Mutating a nanobody against a DUF1499 protein

The target is a DUF1499 domain-containing protein from Halobacteriovorax, or possibly one domain of it.

Target sequence: MKNLLLILLTATLVTSCIDTTEPMGLGISVKKLGKVSGFALKECYEKNCVNSQREITDEKQFIEPIKIVATKDIAYEKIMKIILKEEGINIANSTSNYIRAKQVLYGKLVTDIEFFFGQNKKVQMRAEMRGVPYDLGNSRRVLESIRFKFHQNDY

Starting nanobody, numbered sequentially rather than by an antibody scheme: QVQLVETGGGSVQAGDSLTLSCAASERISSFYAIGWYRQVPGKEREPVAALDLRKGKTNYADSVEGRFTISRDNAKNTMYLRMSSLKPEDTAVYYCAAKKDYDSDDDYDYWGQGTQVTVSS

Structure prediction before any mutation:
């Protein structure tokens, strides 16, 4: 309850600072998202963003990737299954080695969540809430939750 | 617009080395990233190597790690892919690519027309 109230107050207080170049809501991105250079997820735009391909010393924006235990195909199916069970998170785009999902909070706060099934037995991850600099740690928390669920059954 | 021209492709035998070159019409130092892709007929183009020019970080596909090296020469305005210990499965058309603008779409902004590499057993 207190966290919901703080989130609502924060969103209200920063309404004038939100980028309005695109409508807030499902299915619309502030910027085109996807892999950069074939091996990299897009770099962070907002300060709330976390990305597993940032330098490990960038503590505010670095997040540990998911380690693939079996195969990329198994990891892909596992992450897809986890996302499809999550209320408020929907698939926006997917390919054979990439998944983008969107989380919607309170009907208007959109977080883009990305997974890249890249090299070195890692699933690279990125999350960023649109149009605000601060999301009370939401982008990190949603990715950590998915990573935790991924490893509950390492098969 | 930026033009990229590959050279150095050809036919070689397994175990041989080959270096591809890619000349750019603009200064490479102004790019965010450069890379090499390859394509086998009937399959999707796949990334082979990339160099983040701001951080100097390289990335390689698992299939080429330890055998291929991406580099650049700013004075010659040219990027390179040195390929050693070539295998028949490295046979493909190789493309160089450049990303000039950080805010561009998901892929590289500019592409060469490709050069064939054929590796015989």
């Amino acid at each position: 309850m207190k966290n919901l109230l703080l989130i609502l107050l924060t969103a209200t207080l920063v309404t004038s600072c939100i980028d309005t170049t695109e409508p807030m809501g499902l299915g619309i991105s502030v910027k085109k998202l996807g892999k950069v250079s074939g091996f990299a997820l897009k770099e962070c735009y907002e300060k709330n963003c976390v990305n597993s391909q940032r330098e490990i010393t960038d503590e505010k924006q670095f997040i540990e990737p998911i380690k693939i235990v079996a195969t990329k195909d198994i990891a892909y199916e596992k992450i897809m299954k986890i996302i499809l069970k999550e209320e408020g998170i929907n698939i926006a785009n997917s390919t054979s080695n990439y998944i983008r999902a969107k989380q919607v909070l309170y009907g208007k706060l959109v977080t883009d969540i990305e997974f890249f099934f890249g090299q070195n037995k890692k699933v690279q991850m990125r999350a960023e809430m649109r149009g605000v600099p601060y999301d009370l740690g939401n982008s990190r928390r949603v990715l950590e939750s998915i990573r935790f669920k991924f490893h509950q059954n390492d098969y | 617009q930026v033009q990229l021209v590959e050279t150095g492709g050809g036919s070689v035998q397994a175990g041989d080395s080959l270096t591809l070159s890619c000349a750019a019409s603009e200064r490479i130092s102004s790019f965010y990233a450069i890379g090499w892709y390859r394509q086998v007929p009937g399959k999707e183009r796949e990334p082979v190597a990339a160099l983040d020019l701001r951080k100097g970080k390289t990335n390689y596909a698992d299939s080429v790690e330890g055998r291929f090296t991406i580099s650049r020469d700013n004075a010659k305005n040219t990027m390179y892919l040195r390929m050693s210990s070539l295998k028949p499965e490295d046979t493909a058309v190789y493309y160089c690519a450049a990303k000039k603008d950080y805010d561009s779409d998901d892929d590289y902004d500019y592409w060469g027309q490709g050069t064939q590499v054929t590796v015989s057993s």

All structures and binding effects here are model predictions, not experimental findings.

Q: Does binding get better or worse with Asp105Val/Asp107Gln?

A: Worse, by prediction. In the starting design, our first reference, these CDR3 aspartates lie by target lysines: Asp105 rests against Lys32, and Asp107 grazes Lys35. The mutant has no reliable pose, so its contacts are unknown. Removing negative charge beside lysines may be the cost. The reference stays.

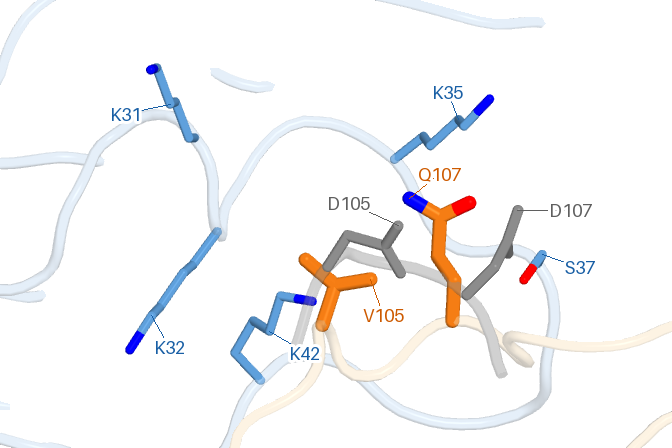
Asp105Val/Asp107Gln near target Lys32 and Lys35, with old side chains in gray, new ones in orange and target residues in blue. Each close-up shows one of several predicted models, with close polar atoms joined by dashes; the discussion ignores those that don't recur across predictions.

Q: Is Asp106Glu/Tyr108Ser a stronger binder than the reference?

A: No, it is predicted to be weaker. In CDR3, Asp106 brushes the target's Lys32, and Tyr108 lightly touches its Ser37 and Gly38. Glutamate keeps the charge, while serine gives up a whole aromatic ring and is perhaps the likelier culprit. The model cannot place this mutant with confidence, and neither mutation is kept.

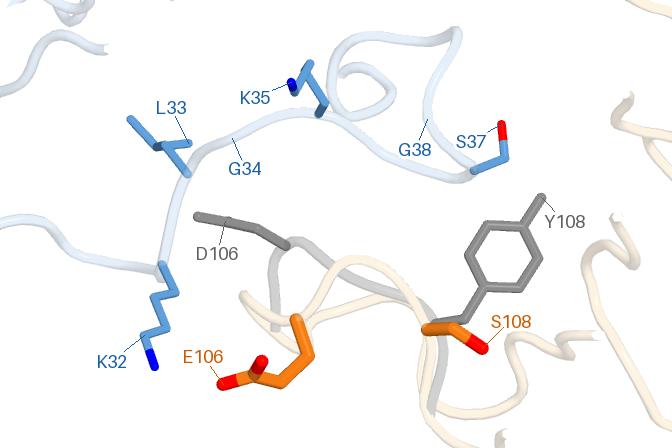
Asp106Glu/Tyr108Ser near target Lys32, Ser37 and Gly38.

Q: If we introduce Asn59Phe/Asp107Glu, does binding go down?

A: No, predicted binding goes up. Position 59 in CDR2 still lies against the target's Phe39, now ring against ring. Glu107, one carbon longer than aspartate, makes fuller contact with target Lys35. Either could explain the gain.

The pose also shifts. Binder Tyr102 gains contact with target Val36, while in the framework Tyr37 loses its hydrogen bond to the target's Gly38 backbone, Pro47 leaves Gly38, and Ala61 leaves target Phe39. This mutant becomes the reference.

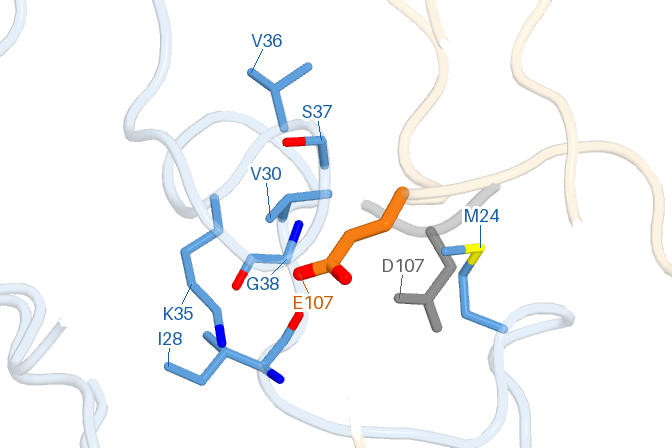
Asp107Glu beside target Lys35, Val36, Ser37 and Gly38.

Q: With Asp106Gly/Asp109Thr, would the nanobody hold the target more firmly?

A: No, much less firmly, the model says. Neither CDR3 aspartate has a lasting contact with the target, and the mutant finds no dependable pose, so contacts do not explain the loss. These residues may support the loop's shape or complement the lysine-rich surface from a distance. We keep both aspartates.

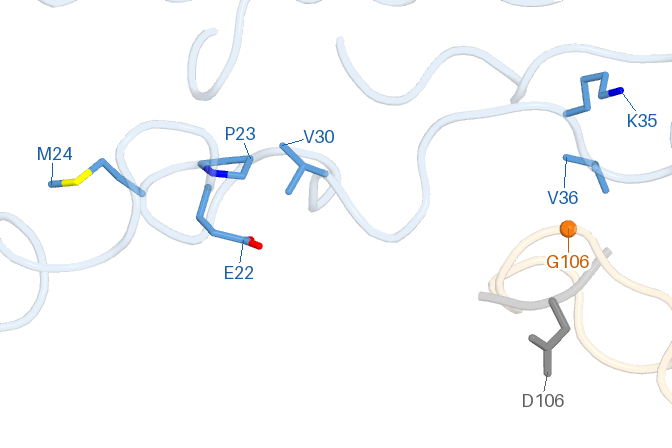
Asp106Gly with target Met24, Val30 and Lys35.

Q: If Tyr102Met/Ser104Asp were built, would it beat the reference?

A: Probably not; it is expected to fall far short. Tyr102 in CDR3 lies against the target's Val36 and Glu43 and hydrogen-bonds to the Glu43 backbone, while Ser104 just reaches target Lys42. Methionine has neither ring nor hydroxyl, so it plausibly cannot fill the tyrosine's role, though Asp104 may share the blame. No trustworthy pose emerges, and the reference stands.

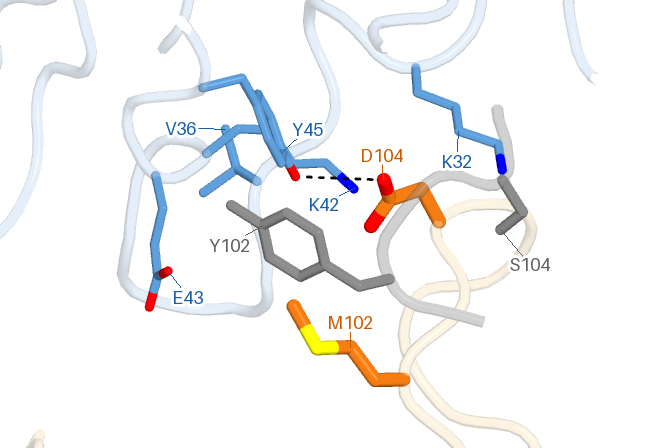
Tyr102Met/Ser104Asp near target Val36, Lys42 and Glu43.

Q: What about Ala50Asn/Lys55Arg: better binding or worse?

A: Much worse, most likely, with no clear pose predicted. In CDR2, Ala50 sits against the target's Phe39, and Lys55 forms a salt bridge with its Glu43. Arginine preserves the positive charge, though with a different shape. Asparagine puts a larger, polar group where a methyl meets an aromatic ring, which may crowd it. Both mutations are dropped.

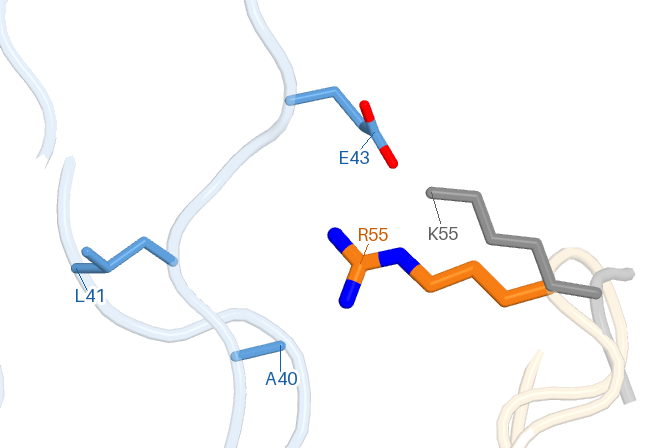
Lys55Arg near target Ala40, Leu41 and Glu43.

Q: Does Ala50Tyr/Ser104Trp bind more strongly than the reference?

A: No, it is computed to be far weaker. Large rings replace the binder's Ala50, against target Phe39, and Ser104, at the edge of target Lys42. The model cannot settle on a pose. Both replacements at each position have been bigger than the original, so space may be tight, although neither site is tested alone. The reference is unchanged.

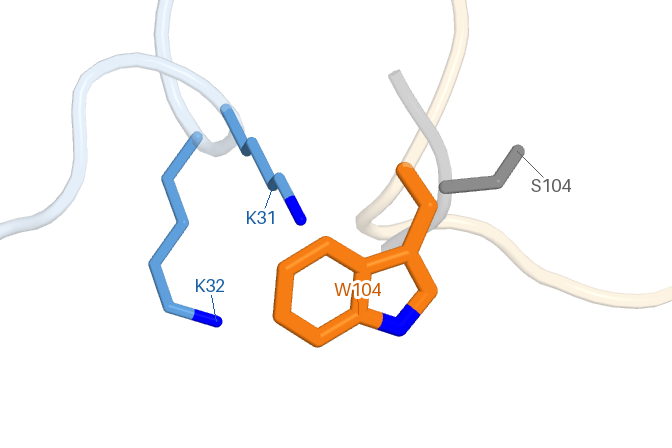
Ser104Trp with target Lys31 and Lys32.

Q: Suppose we make Asp103Asn/Tyr108Phe. Does binding drop?

A: Yes, the prediction drops sharply, and the pose becomes uncertain. Asp103 in CDR3 only skims the target's Lys42 and Tyr45. Tyr108, in the current reference, lies on target Ser37 and hydrogen-bonds to its backbone. Phenylalanine keeps the ring but lacks the hydroxyl, so losing that bond is a reasonable suspicion, alongside the lost charge at 103. We keep neither.

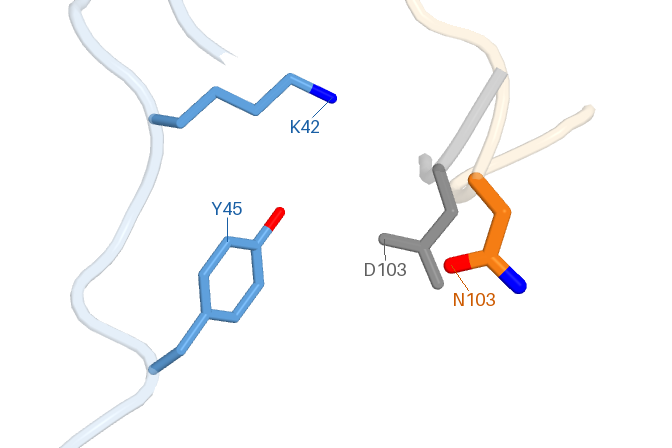
Asp103Asn near target Lys42 and Tyr45.

Q: Would Phe59Tyr/Glu107Leu give a firmer hold?

A: No, a looser one is predicted. Tyr59 keeps the contact with target Phe39 and adds Ala40; Leu107 keeps target Lys35 and adds Gly38. Touching more residues is evidently not enough. Leucine cannot pair with the lysine's charge as glutamate can, and the new hydroxyl at 59 might also cost something. Phe59 and Glu107 stay.

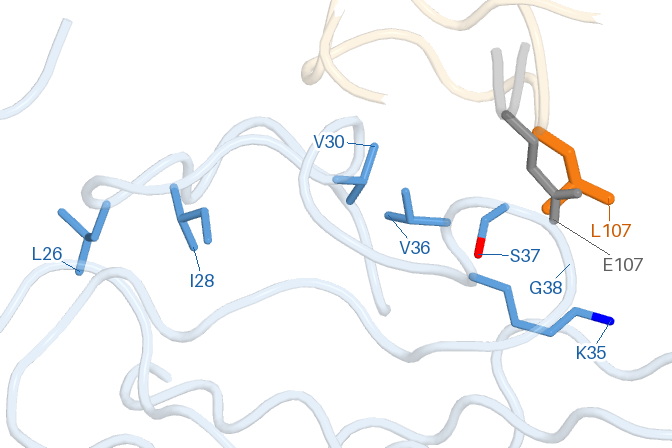
Glu107Leu beside target Lys35 and Gly38.

Q: Would a Phe59Arg/Tyr108Phe nanobody outdo the reference?

A: Probably not; it trails by a wide margin in the model and has no credible pose. Arginine puts a charged, flexible chain where the binder's Phe59 meets target Phe39. Position 108 again loses the hydroxyl that may bond to the target's Ser37 backbone. Tyr108Phe has now featured in two large losses, which is suggestive without isolating it. The reference holds.

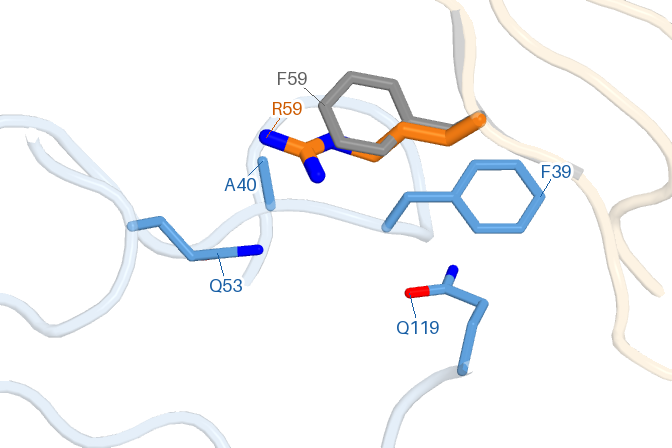
Phe59Arg near target Phe39 and Ala40.

Q: Which way does binding move with Tyr102Phe/Asp105Ser?

A: Toward much worse, by prediction. Phenylalanine retains the ring that Tyr102 lays against target Val36 and Glu43, but may forfeit the hydrogen bond to the Glu43 backbone. Asp105, now grazing target Val30 and Lys31, becomes shorter and neutral. With no reliable pose we cannot divide the blame, though both replacements of Tyr102 lack its hydroxyl. Neither mutation goes forward.

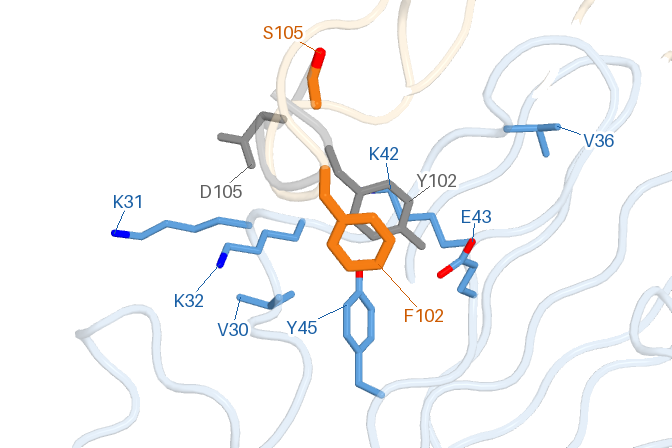
Tyr102Phe/Asp105Ser near target Val30, Lys31, Val36 and Glu43.

Q: Is Asp106Met/Glu107Trp stronger than the reference?

A: No, it is modelled as far weaker, and its placement is unresolved. The binder's Asp106 has no consistent target contact, while Glu107 lies against target Lys35. Two acids become hydrophobic residues, one very bulky. As with glutamine and leucine at 107, lost charge beside the lysine is a plausible cause. We stay with the reference.

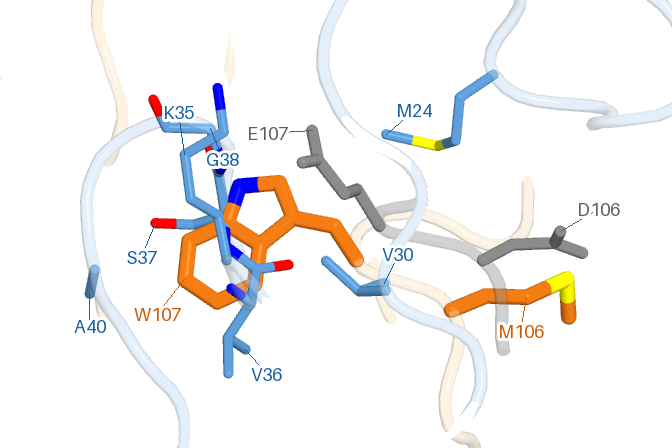
Asp106Met/Glu107Trp near target Lys35, Val36 and Ser37.

Q: If we put in Ala33Ile/Asp105Gln, does binding go down?

A: No, it is predicted to rise a great deal. Ala33 in CDR1 has no stable target contact, but the larger, hydrophobic isoleucine reaches the target's Val36 and Ser37. Gln105 turns a glancing touch on target Val30 and Lys31 into a hydrogen bond to the Val30 backbone. So 105 need not be acidic; valine and serine may simply have lacked the reach.

Elsewhere, binder Pro47 regains target Gly38, and binder Lys55 settles against target Glu43. The mutations share the credit, and this is the new reference.

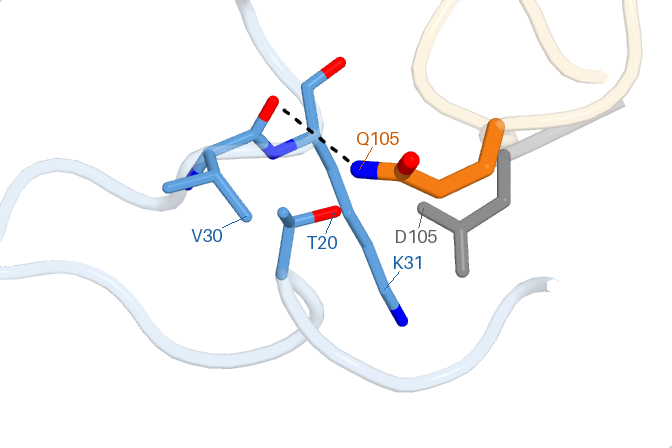
Asp105Gln near target Val30 and Lys31.

Q: With Lys99Leu/Asp103Tyr, would the hold be firmer?

A: Yes, firmer, according to the model. Both sites are in CDR3. Leu99 only brushes target Val36, as the lysine did. Asp103, which in this reference forms a salt bridge with target Lys32, gives way to a ring lying against Lys31 and Lys32 in a target helix. Binder Lys55 loses its close packing with target Glu43 but keeps the salt bridge.

Lysine's long hydrocarbon stem can suit an aromatic partner, and removing the charge at 99 may also help near so many target lysines. This mutant takes over as the reference.

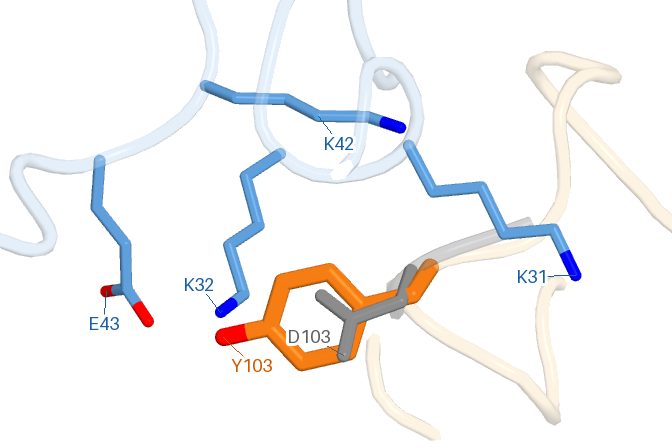
Asp103Tyr beside target Lys31 and Lys32.

Q: If Tyr103Arg/Tyr108Gln were made, would it beat the reference?

A: Probably not; it is expected to lag far behind, with no convincing pose. Arginine brings positive charge to where the binder's Tyr103 rests on target Lys31 and Lys32, inviting repulsion. Glutamine can form hydrogen bonds, but lacks the ring that Tyr108 sets against target Ser37. Both tyrosines stay.

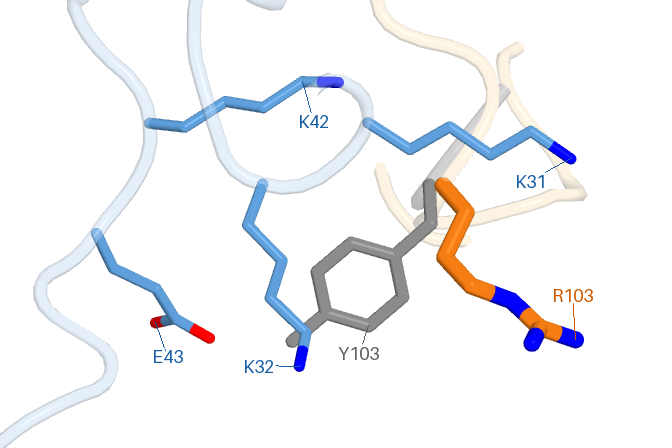
Tyr103Arg near target Lys31 and Lys32.

The best design overall is thus the last reference, carrying Ala33Ile/Asn59Phe/Lys99Leu/Asp103Tyr/Asp105Gln/Asp107Glu. It is predicted to bind far better than the start, with a confidently modelled interface.

Final sequence: QVQLVETGGGSVQAGDSLTLSCAASERISSFYIIGWYRQVPGKEREPVAALDLRKGKTFYADSVEGRFTISRDNAKNTMYLRMSSLKPEDTAVYYCAALKDYYSQDEYDYWGQGTQVTVSS

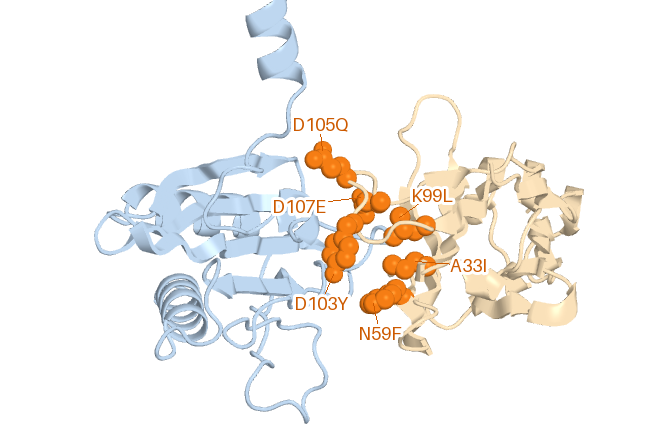
The final complex, with the target in pale blue, the nanobody in pale orange and side chains that differ from the start as orange spheres.

What does this target want? The predictions favor covering its loop from Lys35 to Glu43 with nonpolar contacts and backbone hydrogen bonds. Target Phe39 is surrounded by the binder's Pro47, small Ala50, aromatic Phe59 and Ala61, while hydrophobic Ile33 covers target Val36 and Ser37. Binder Tyr102 and Tyr108 appear to need both ring and hydroxyl, bonding to the backbones of target Glu43 and Ser37 respectively.

Binder Glu107 forms a salt bridge with target Lys35 and bonds to the Gly38 backbone, and binder Lys55 pairs with target Glu43. A tyrosine at binder position 103 suits target Lys31 and Lys32. Further hydrogen bonds run from the binder's Lys57, Asp62 and Ser104 to the target's Gln53, Asn120 and Lys42, respectively. Leu99 and Gln105 accompany the gains, although the Gln105 hydrogen bond is not evident in the final model.

The predictions argue against larger residues at binder positions 50 and 104, arginine at 59 or 103, a neutral residue at 107, and replacing Tyr102, Tyr108 or Asp106. Since every mutant carries a pair of mutations, each of these single-position preferences remains an inference.